# Side-chain swaps in an antibody Fv directed at VspR

A glutamate stands midway along a helical face of the transcriptional regulator VspR from *Vibrio tapetis*, with further acidic residues beside it and a hydrophobic patch close by. This face is the site addressed by the antibody Fv examined here.

Target sequence: MVCGRYMKPSKKISADMHKLLIEKRMDGFSIVEAREASLSGKAMPNELGKYHQRIYRQIWQLEKKNWLRSEGYGKSKRYFKTAVFESFQFHLKTNNKRSYAAENINSNYSVLVYERNEAQGELEVVLGEIEEYRSLKNRFPELESRLTPFQEDATERSARLLSRVNVLTKVLKTLTEGAKEC

Starting Fv: VH: QVQLQESGPGLVKPSETLSLTCTVSGGSLGVFQWSWIRQPPGKGLEWIGYIGQSGFKRYNPSLKSRVTISVDTAKNQFSLNLNSVTAADTAVYYCARSQYQLSNGKVRLLGFDVWGQGTPVTVSS VL: DIVMTQSPLSLPVTPGEPASMSCRSSQSLLAYEGIYLLDWYLQKPGQSPQLLIYLASNLASGVSDRFSGSGSGTNFTLKISRVEAEDVGVYYCMQKNLLPRTFGPGTKVDIK

Backbone model:
């Protein structure tokens, strides 16, 4: 088992992310740099906006998995590989051939899927913050008066986020059921 | 009518990695906490950790250095990896979900309302 | 870690009679405004745990109203108004106020 000591666990990533992160070894990059590098050596896509949004979504997914982290915001936001990313050996996903038609189903409403996923990610983080405030209050009871306003603010944000997630989920379900009825 | 089903090997050698998958059927991963819980033979329940659909996760500090929980939304699954197992990791492993609900303008975490059937794992040479 | 204790550890019962068991936490489970982050589960022989009571006093969907939960602070009680044969098993309380979430050792309910 000595050889197994040096083998990293395998994970699969998309061809776009494999090109950027493994083949080009990019680190500390902006979204603009990632988009430009992903197009390197390719014919210009017919729908550049959809292509750019796809690259953004893939980077966002890796950040949510803690495979990438970011610093800054807006145009100065940069993405870095994490220790978690470096702990894996990456291979291309076999599902890169999944149907292009399936990706385009409900394309007019893809922004609503994106918005629900964003709101849900924010909600999960805010609920984690509330748990941390409870932990800090337990460890440092003298900080209760300082921490309570922060926890109350997070509690209000969580209610708004859950409401948004619930509304978008219901709307998307209605759009999916309407399509099936036809 | 959400159902959870654990799958994975029932026998794992010491020092190796225990890998389990929970498959969710009858519903989406949605706004829930997806948890792993284990029960050693003849003993009580131990919470291992949870993951949300976005990948946000929390672990039991006693296991944190060895545990990875992950989610695969395309397959409607979440998974447990436990590294460097010993006989102390012999247990029945359950997956379970809990949900958030608005009540009186506040988000409340409900209990584990759906459990898998459990999968026994023995750590032995 | 919040330590959970349960009493009694073994509870012999007679069908048709009431039963009561307690759960105690090493710290308050109060989250806010009378909400206690304490759940109760029943594990019947050979089965997965099932939720009975959440947030100290709320009856889970599909659970008989023979079960009730009460308590506050660090002391919580589960009551069965009239015990039935299907109530046999181990009853666990669990706190979710702090990480890690922790279970009590269980109260084993058996028919006499």
């Amino acid at each position: 088992m000595v050889c197994g000591r040096y083998m990293k666990p395998s994970k699969k990533i998309s061809a776009d992310m494999h090109k950027l992160l493994i083949e080009k070894r990019m680190d500390g990059f902006s979204i603009v740099e990632a988009r430009e590098a992903s197009l390197s050596g390719k014919a210009m896509p017919n729908e550049l906006g959809k292509y750019h949004q796809r690259i953004y979504r893939q980077i966002w997914q890796l950040e949510k998995k803690n495979w990438l982290r970011s610093e800054g915001y807006g145009k100065s936001k940069r993405y870095f590989k994490t220790a978690v990313f470096e702990s894996f050996q990456f291979h291309l996903k076999t599902n890169n051939k999944r149907s292009y038609a399936a990706e385009n189903i409900n394309s007019n409403y893809s922004v609503l899927v994106y918005e629900r996923n964003e709101a849900q990610g924010e909600l999960e983080v805010v609920l984690g913050e509330i748990e941390e405030y409870r932990s800090l209050k337990n460890r440092f009871p003298e900080l209760e008066s300082r921490l309570t306003p922060f926890q109350e603010d997070a509690t209000e944000r969580s209610a708004r986020l859950l409401s948004r997630v619930n509304v978008l989920t219901k709307v998307l379900k209605t759009l999916t059921e309407g399509a099936k009825e036809c | 009518q959400v159902q959870l089903q654990e799958s994975g090997p029932g026998l794992v050698k010491p020092s190796e990695t225990l890998s389990l998958t929970c498959t969710v059927s009858g519903g989406s991963l949605g706004v829930f906490q997806w948890s792993w819980i284990r029960q050693p033979p003849g003993k009580g329940l131990e919470w291992i950790g949870y993951i949300g659909q976005s990948g946000f996760k929390r672990y039991n500090p006693s296991l944190k250095s060895r545990v990875t929980i992950s989610v695969d939304t395309a397959k409607n699954q979440f998974s447990l990896n436990l590294n460097s197992v010993t006989a102390a990791d012999t247990a029945v492993y359950y997956c379970a979900r809990s949900q958030y609900q608005l009540s009186n303008g506040k988000v409340r975490l409900l209990g584990f309302d759906v459990w898998g059937q459990g999968t026994p794992v023995t750590v032995s040479s | 870690d919040i330590v959970m204790t349960q009493s009694p550890l073994s509870l012999p019962v007679t069908p048709g009679e009431p039963a009561s068991m307690s759960c105690r936490s090493s710290q308050s489970l109060l989250a806010y405004e009378g909400i206690y982050l304490l759940d109760w589960y029943l594990q019947k022989p050979g089965q997965s745990p099932q939720l009975l009571i959440y947030l100290a006093s709320n009856l889970a969907s599909g659970v008989s109203d023979r079960f009730s939960g009460s308590g506050s602070g660090t002391n919580f009680t589960l009551k069965i108004s009239r015990v039935e044969a299907e109530d046999v098993g181990v009853y666990y309380c669990m706190q979710k106020n702090l990480l890690p979430r922790t279970f009590g050792p269980g109260t084993k309910v058996d028919i006499k």

Residues are numbered sequentially along each chain, without an antibody numbering scheme. The glutamate is target E131, and in the starting complex it meets heavy-chain Y50, heavy-chain R58 and light-chain R101. CDR-H2 also lies along the target helix from Q120 to E132, CDR-H3 covers the patch around target L127 and L162, and CDR-L3 reaches target R134, S135 and N138.

Each mutant is made from, and compared with, the best design so far, termed the incumbent. However plausible, all structures and binding effects are predictions, and none is measured.

## 1. Heavy-chain K57G

Applied to the starting Fv, heavy-chain K57G is predicted to be neutral for binding VspR. Neither lysine nor glycine at this CDR-H2 position holds a lasting contact with the target. The Fv adopts a different pose, perhaps because glycine frees the loop backbone, but the starting design remains the incumbent.

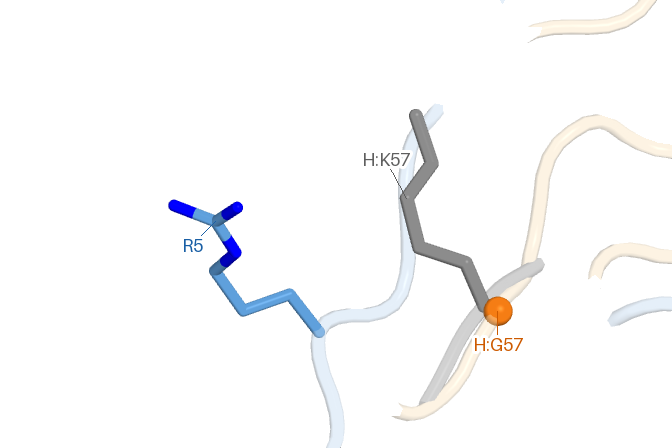
Heavy-chain K57G near target R5, with the old binder laid onto the new pose, the old side chain in gray, the new residue in orange and the target in blue. These views use one predicted model apiece and draw its polar contacts as dashes; some don't hold up in repeat predictions, and the text doesn't count them.

## 2. Heavy-chain F56K and V107F

Upon the heavy-chain swaps F56K and V107F, the complex is predicted to form far less readily. In the incumbent, heavy-chain F56 of CDR-H2 rests against target E124, V125 and G128, while heavy-chain V107 of CDR-H3 sits among target L127, S158, A159 and L162.

The mutant cannot be placed reliably on VspR, so its contacts are unknown. Lysine may be a poor substitute for a flat ring despite the acidic surroundings, and phenylalanine may be too large for the valine's niche. The two effects cannot be separated, and neither swap is kept.

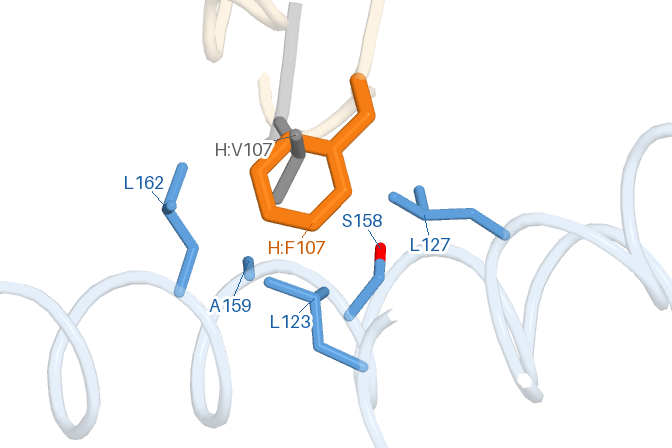
Heavy-chain V107F with target L123, L127, S158, A159 and L162.

## 3. Light-chain L37A

The computed binding outlook for light-chain L37A is likely positive. The leucine, in CDR-L1, only grazes target R134, and the alanine has no persistent partner on the target. The pose shifts, and heavy-chain L102 loses its contact with target L162. Removing bulk may let the Fv settle more comfortably, although the contacts themselves do not explain the gain. This mutant becomes the incumbent.

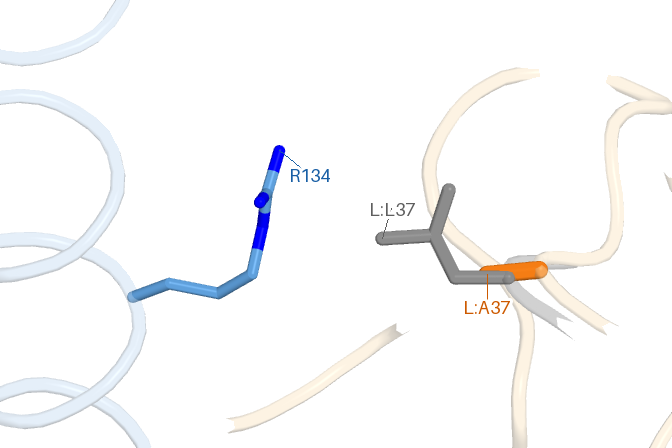
Light-chain L37A with target R134.

## 4. Heavy-chain K57A and light-chain I35V

For the mutant combining heavy-chain K57A and light-chain I35V, the predicted affinity improves. These positions lie in CDR-H2 and CDR-L1 respectively, and neither engages the target consistently before or after the swap. Both side chains become smaller, so an indirect effect on loop shape is conceivable, but neither swap can be credited alone. Both pass into the new incumbent.

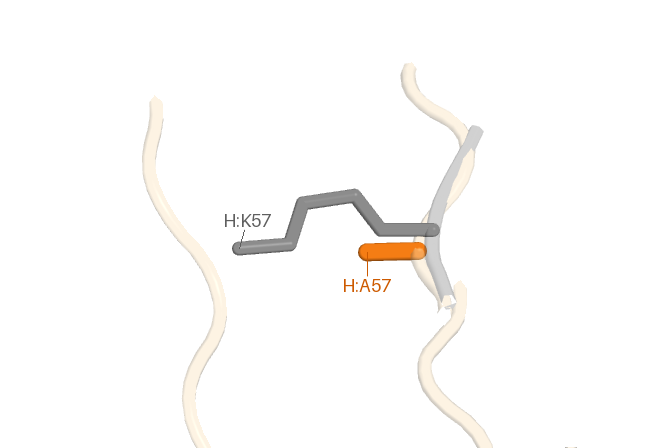
Heavy-chain K57A, with no target residue near enough to be drawn.

## 5. Light-chain L98T

When binding is modelled for light-chain L98T, the result is a loss relative to the incumbent. The CDR-L3 leucine lies against target R134 and N138, whereas the shorter, more polar threonine meets target R134 and S135. Light-chain Q27 takes over at target N138, touching it and forming a hydrogen bond.

Farther away, heavy-chain Y50 loses both its hydrogen bond and its packing with target E131, and heavy-chain Q53 loses its hydrogen bond to target Q120. The leucine may therefore help to keep the whole Fv aligned along the helix, and it is retained.

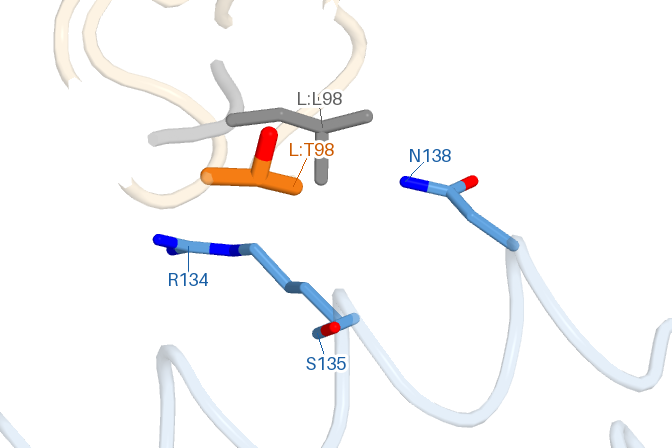
Light-chain L98T with target R134, S135 and N138.

## 6. Heavy-chain W34I

Applied to the incumbent, heavy-chain W34I is predicted to benefit binding. Neither residue at this CDR-H1 position has a stable contact with VspR, but the surrounding interface rearranges. Heavy-chain V31 comes to rest on target L162, and heavy-chain F56 gains a backbone hydrogen bond to target E124. Hydrogen bonds are lost from the heavy-chain G30 backbone to target Q120 and from heavy-chain S54 to target E124.

Replacing the bulky indole plausibly lets CDR-H1 sit closer to the hydrophobic patch. The mutant takes over as the incumbent.

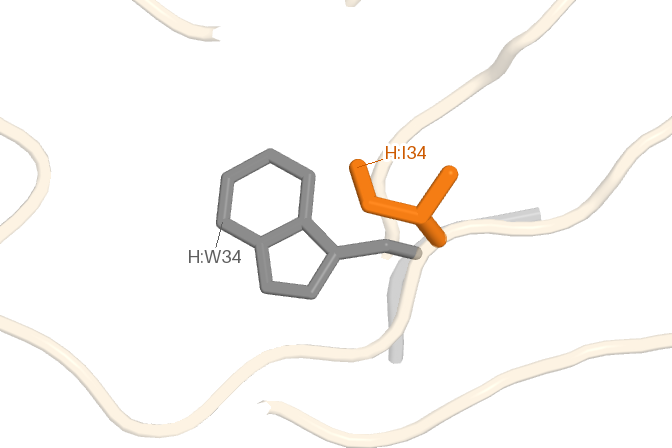
Heavy-chain W34I, with no target residue close enough to appear.

## 7. Heavy-chain F112M

Upon heavy-chain F112M, the complex is expected to form about as readily as before. The position lies at the base of CDR-H3, where neither side chain maintains contact with the target. Methionine presumably preserves enough hydrophobic bulk to support the loop. The incumbent keeps its phenylalanine.

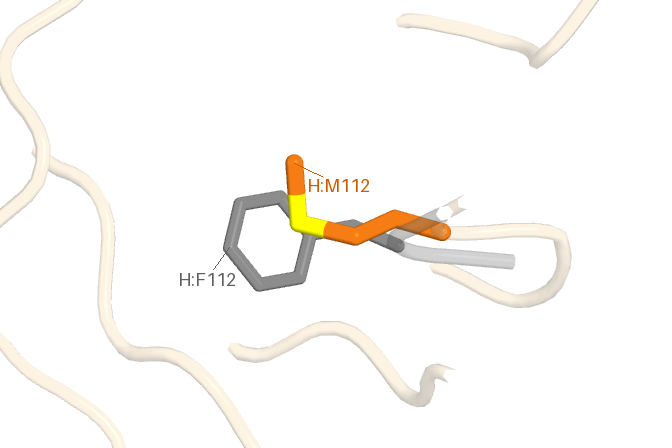
Heavy-chain F112M, with no target residue within drawing range.

## 8. Heavy-chain F56Y

For heavy-chain F56Y, the predicted binding outlook is likely neutral. Tyrosine preserves the ring's contacts with target E124, V125 and G128, along with the backbone hydrogen bond to E124, and it also reaches target Y73. Meanwhile, heavy-chain R58 loses its hydrogen bond to the backbone of target G128.

A glycine leaves a flat opening on a helix, and either aromatic ring seems able to cover this one. The swap is not adopted.

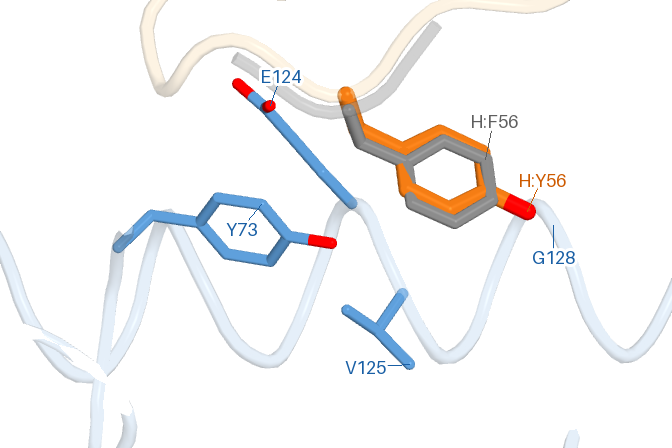
Heavy-chain F56Y with target Y73, E124, V125 and G128.

## 9. Heavy-chain L29M

For the heavy-chain L29M mutant, the computed affinity holds steady. The CDR-H1 leucine leans on target K173, while the more flexible methionine finds no regular partner. That the contact can go without evident cost suggests that this edge of the site contributes little. The incumbent is unchanged.

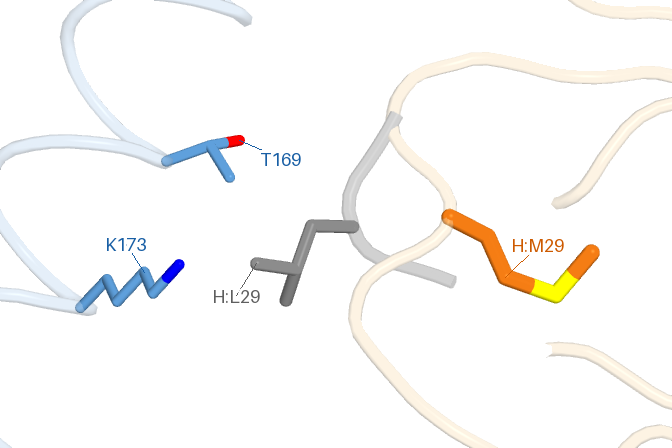
Heavy-chain L29M with target T169 and K173.

## 10. Heavy-chain Y50F

Modelled binding for heavy-chain Y50F shows a loss against the incumbent. The CDR-H2 tyrosine touches target E131 and hydrogen-bonds to it, but phenylalanine, lacking only the hydroxyl, keeps neither interaction. Heavy-chain R58 also loses its salt bridge to target E131 and its hydrogen bond to the target G128 backbone, and heavy-chain F56 loses its backbone hydrogen bond to target E124.

A hydrogen bond from heavy-chain S54 to target E124 and a salt bridge from light-chain R101 to target E131 appear without making up the difference. The hydroxyl probably both satisfies the carboxylate and holds CDR-H2 in register. Tyrosine stays.

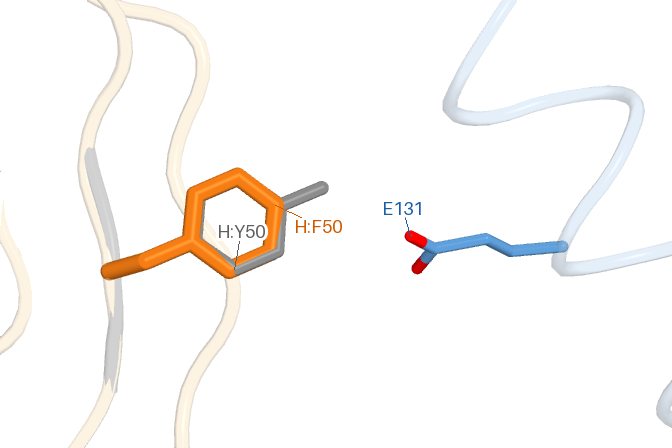
Heavy-chain Y50F with target E131, the old binder laid onto the new pose.

## 11. Heavy-chain F56L and V107I

Applied together, heavy-chain F56L and V107I are predicted to be detrimental to binding. The leucine still touches target E124 and V125, but lacks the contact with target G128 and the backbone hydrogen bond to E124. The isoleucine keeps target L127, S158 and L162 but loses A159. Heavy-chain R58 also lets go of the target G128 backbone and of its salt bridge with target E132.

New contacts from heavy-chain S54, heavy-chain L102 and light-chain R101, to target E124, L162 and E131 respectively, do not compensate. Since both swaps remain hydrophobic, shape seems to matter at one or both positions. Neither is carried forward.

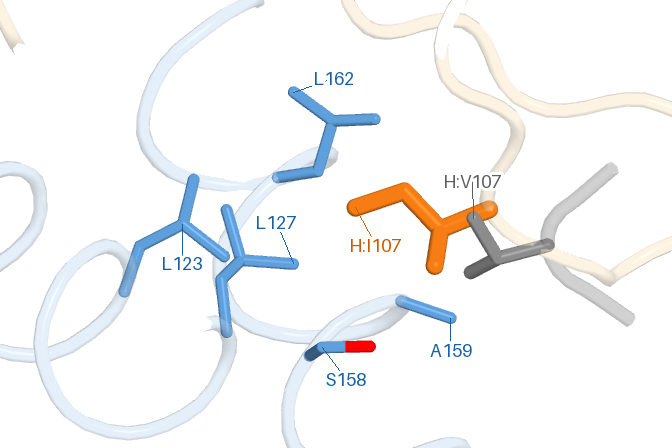
Heavy-chain V107I with target L123, L127, S158, A159 and L162.

## 12. Light-chain N97Y

Upon light-chain N97Y, the modelled complex forms about as readily. In the incumbent, this CDR-L3 asparagine makes only glancing contact with target R134. Tyrosine lies against that arginine and adds a backbone hydrogen bond to it, while light-chain R101 gains a salt bridge with target E131. The contacts do not reveal why these additions bring no advantage, and the incumbent stands.

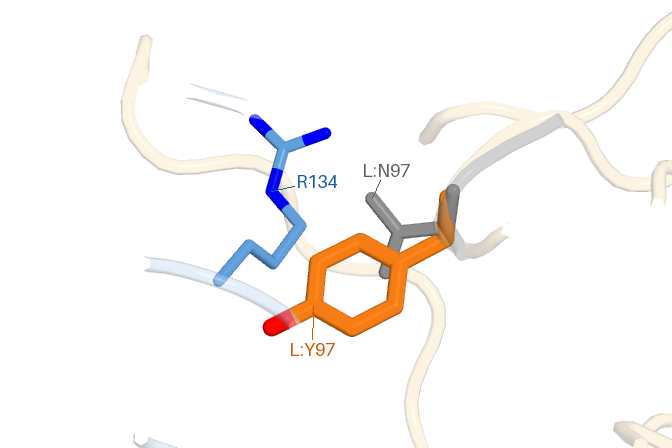
Light-chain N97Y with target R134.

## 13. Heavy-chain R58N

The binding outlook computed for heavy-chain R58N is likely neutral. The CDR-H2 arginine forms salt bridges with target E131 and E132, lies against E132 and hydrogen-bonds to the target G128 backbone. Asparagine offers only a hydrogen bond to target E131, but light-chain R101 now pairs with that glutamate. The acidic cluster thus appears to accept alternative partners, which may explain why the arginine is replaceable. The incumbent nevertheless retains it.

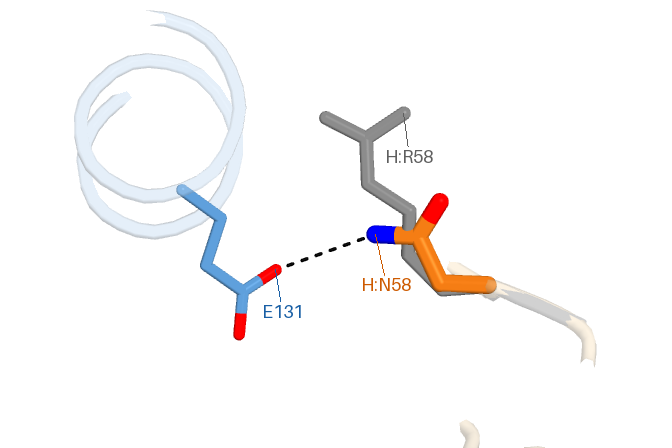
Heavy-chain R58N with target E131, the old binder superimposed on the new pose.

## 14. Heavy-chain L29D

For the heavy-chain L29D mutant, the expected affinity stays about level. Aspartate replaces the leucine's nonpolar contact with target K173 by a salt bridge, and heavy-chain F56 gains contact with target Y73. A peripheral ion pair often does little more than repay the cost of shedding water, which may be the case here. The swap is not kept.

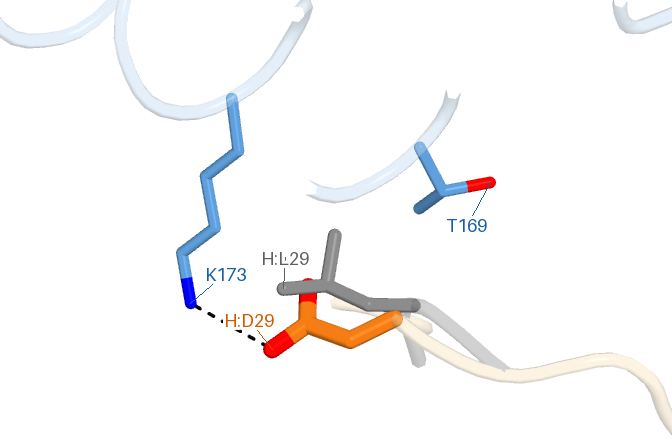
Heavy-chain L29D with target T169 and K173, the old binder laid onto the new pose.

## 15. Heavy-chain L29H

When binding is predicted for heavy-chain L29H, the result is parity with the incumbent. Histidine gives up the leucine's contact with target K173 and establishes no other. Leucine, methionine, aspartate and histidine all fare alike, suggesting that little depends on this position. Leucine remains.

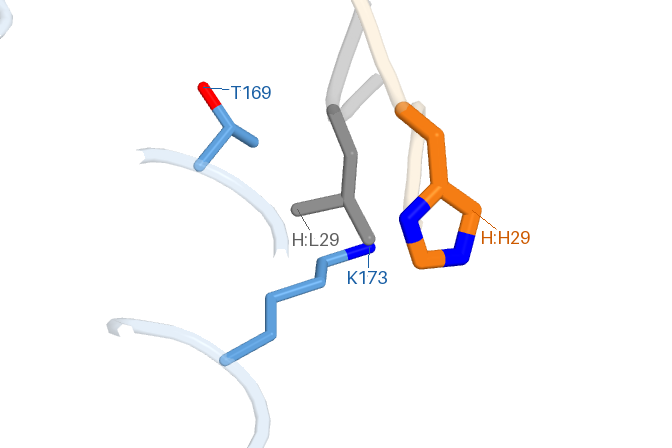
Heavy-chain L29H with target T169 and K173.

## The resulting Fv and the preferences of VspR

The best design carries heavy-chain W34I and K57A together with light-chain I35V and L37A. Its predicted binding is far better than that of the starting Fv, and its interface is modelled with confidence.

Final Fv: VH: QVQLQESGPGLVKPSETLSLTCTVSGGSLGVFQISWIRQPPGKGLEWIGYIGQSGFARYNPSLKSRVTISVDTAKNQFSLNLNSVTAADTAVYYCARSQYQLSNGKVRLLGFDVWGQGTPVTVSS VL: DIVMTQSPLSLPVTPGEPASMSCRSSQSLLAYEGVYALDWYLQKPGQSPQLLIYLASNLASGVSDRFSGSGSGTNFTLKISRVEAEDVGVYYCMQKNLLPRTFGPGTKVDIK

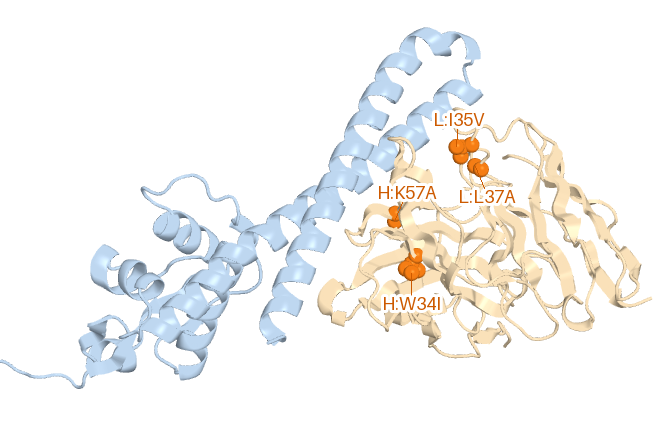
The whole final complex, with VspR in pale blue, the Fv in pale orange and the side chains that differ from the start as orange spheres.

The predictions favor a binder that combines polar partners for the target's glutamates with closely fitted hydrophobic side chains. Heavy-chain position 50 is best served by tyrosine, whose hydroxyl meets target E131, while heavy-chain Q53 and S54 supply hydrogen bonds around target Q120, G121 and E124. Heavy-chain position 56 suits phenylalanine or tyrosine over target V125 and G128. A compact valine at heavy-chain position 107 fits the patch of target L127, A159 and L162, supported by heavy-chain V31, Y100 and L102. Leucine at light-chain position 98 covers target R134 and N138.

Behind this contact surface, the predictions favor smaller side chains at heavy-chain position 34 and light-chain position 37, and jointly at heavy-chain 57 and light-chain 35, although none of the retained residues there holds a lasting target contact. Heavy-chain positions 29, 58 and 112 and light-chain position 97 tolerate the alternatives tried, and extra contacts alone are no assurance of improvement. The changes to avoid, on these predictions, are removing the hydroxyl of heavy-chain Y50, shortening light-chain L98 to threonine, and giving up the ring of heavy-chain F56 while enlarging heavy-chain V107.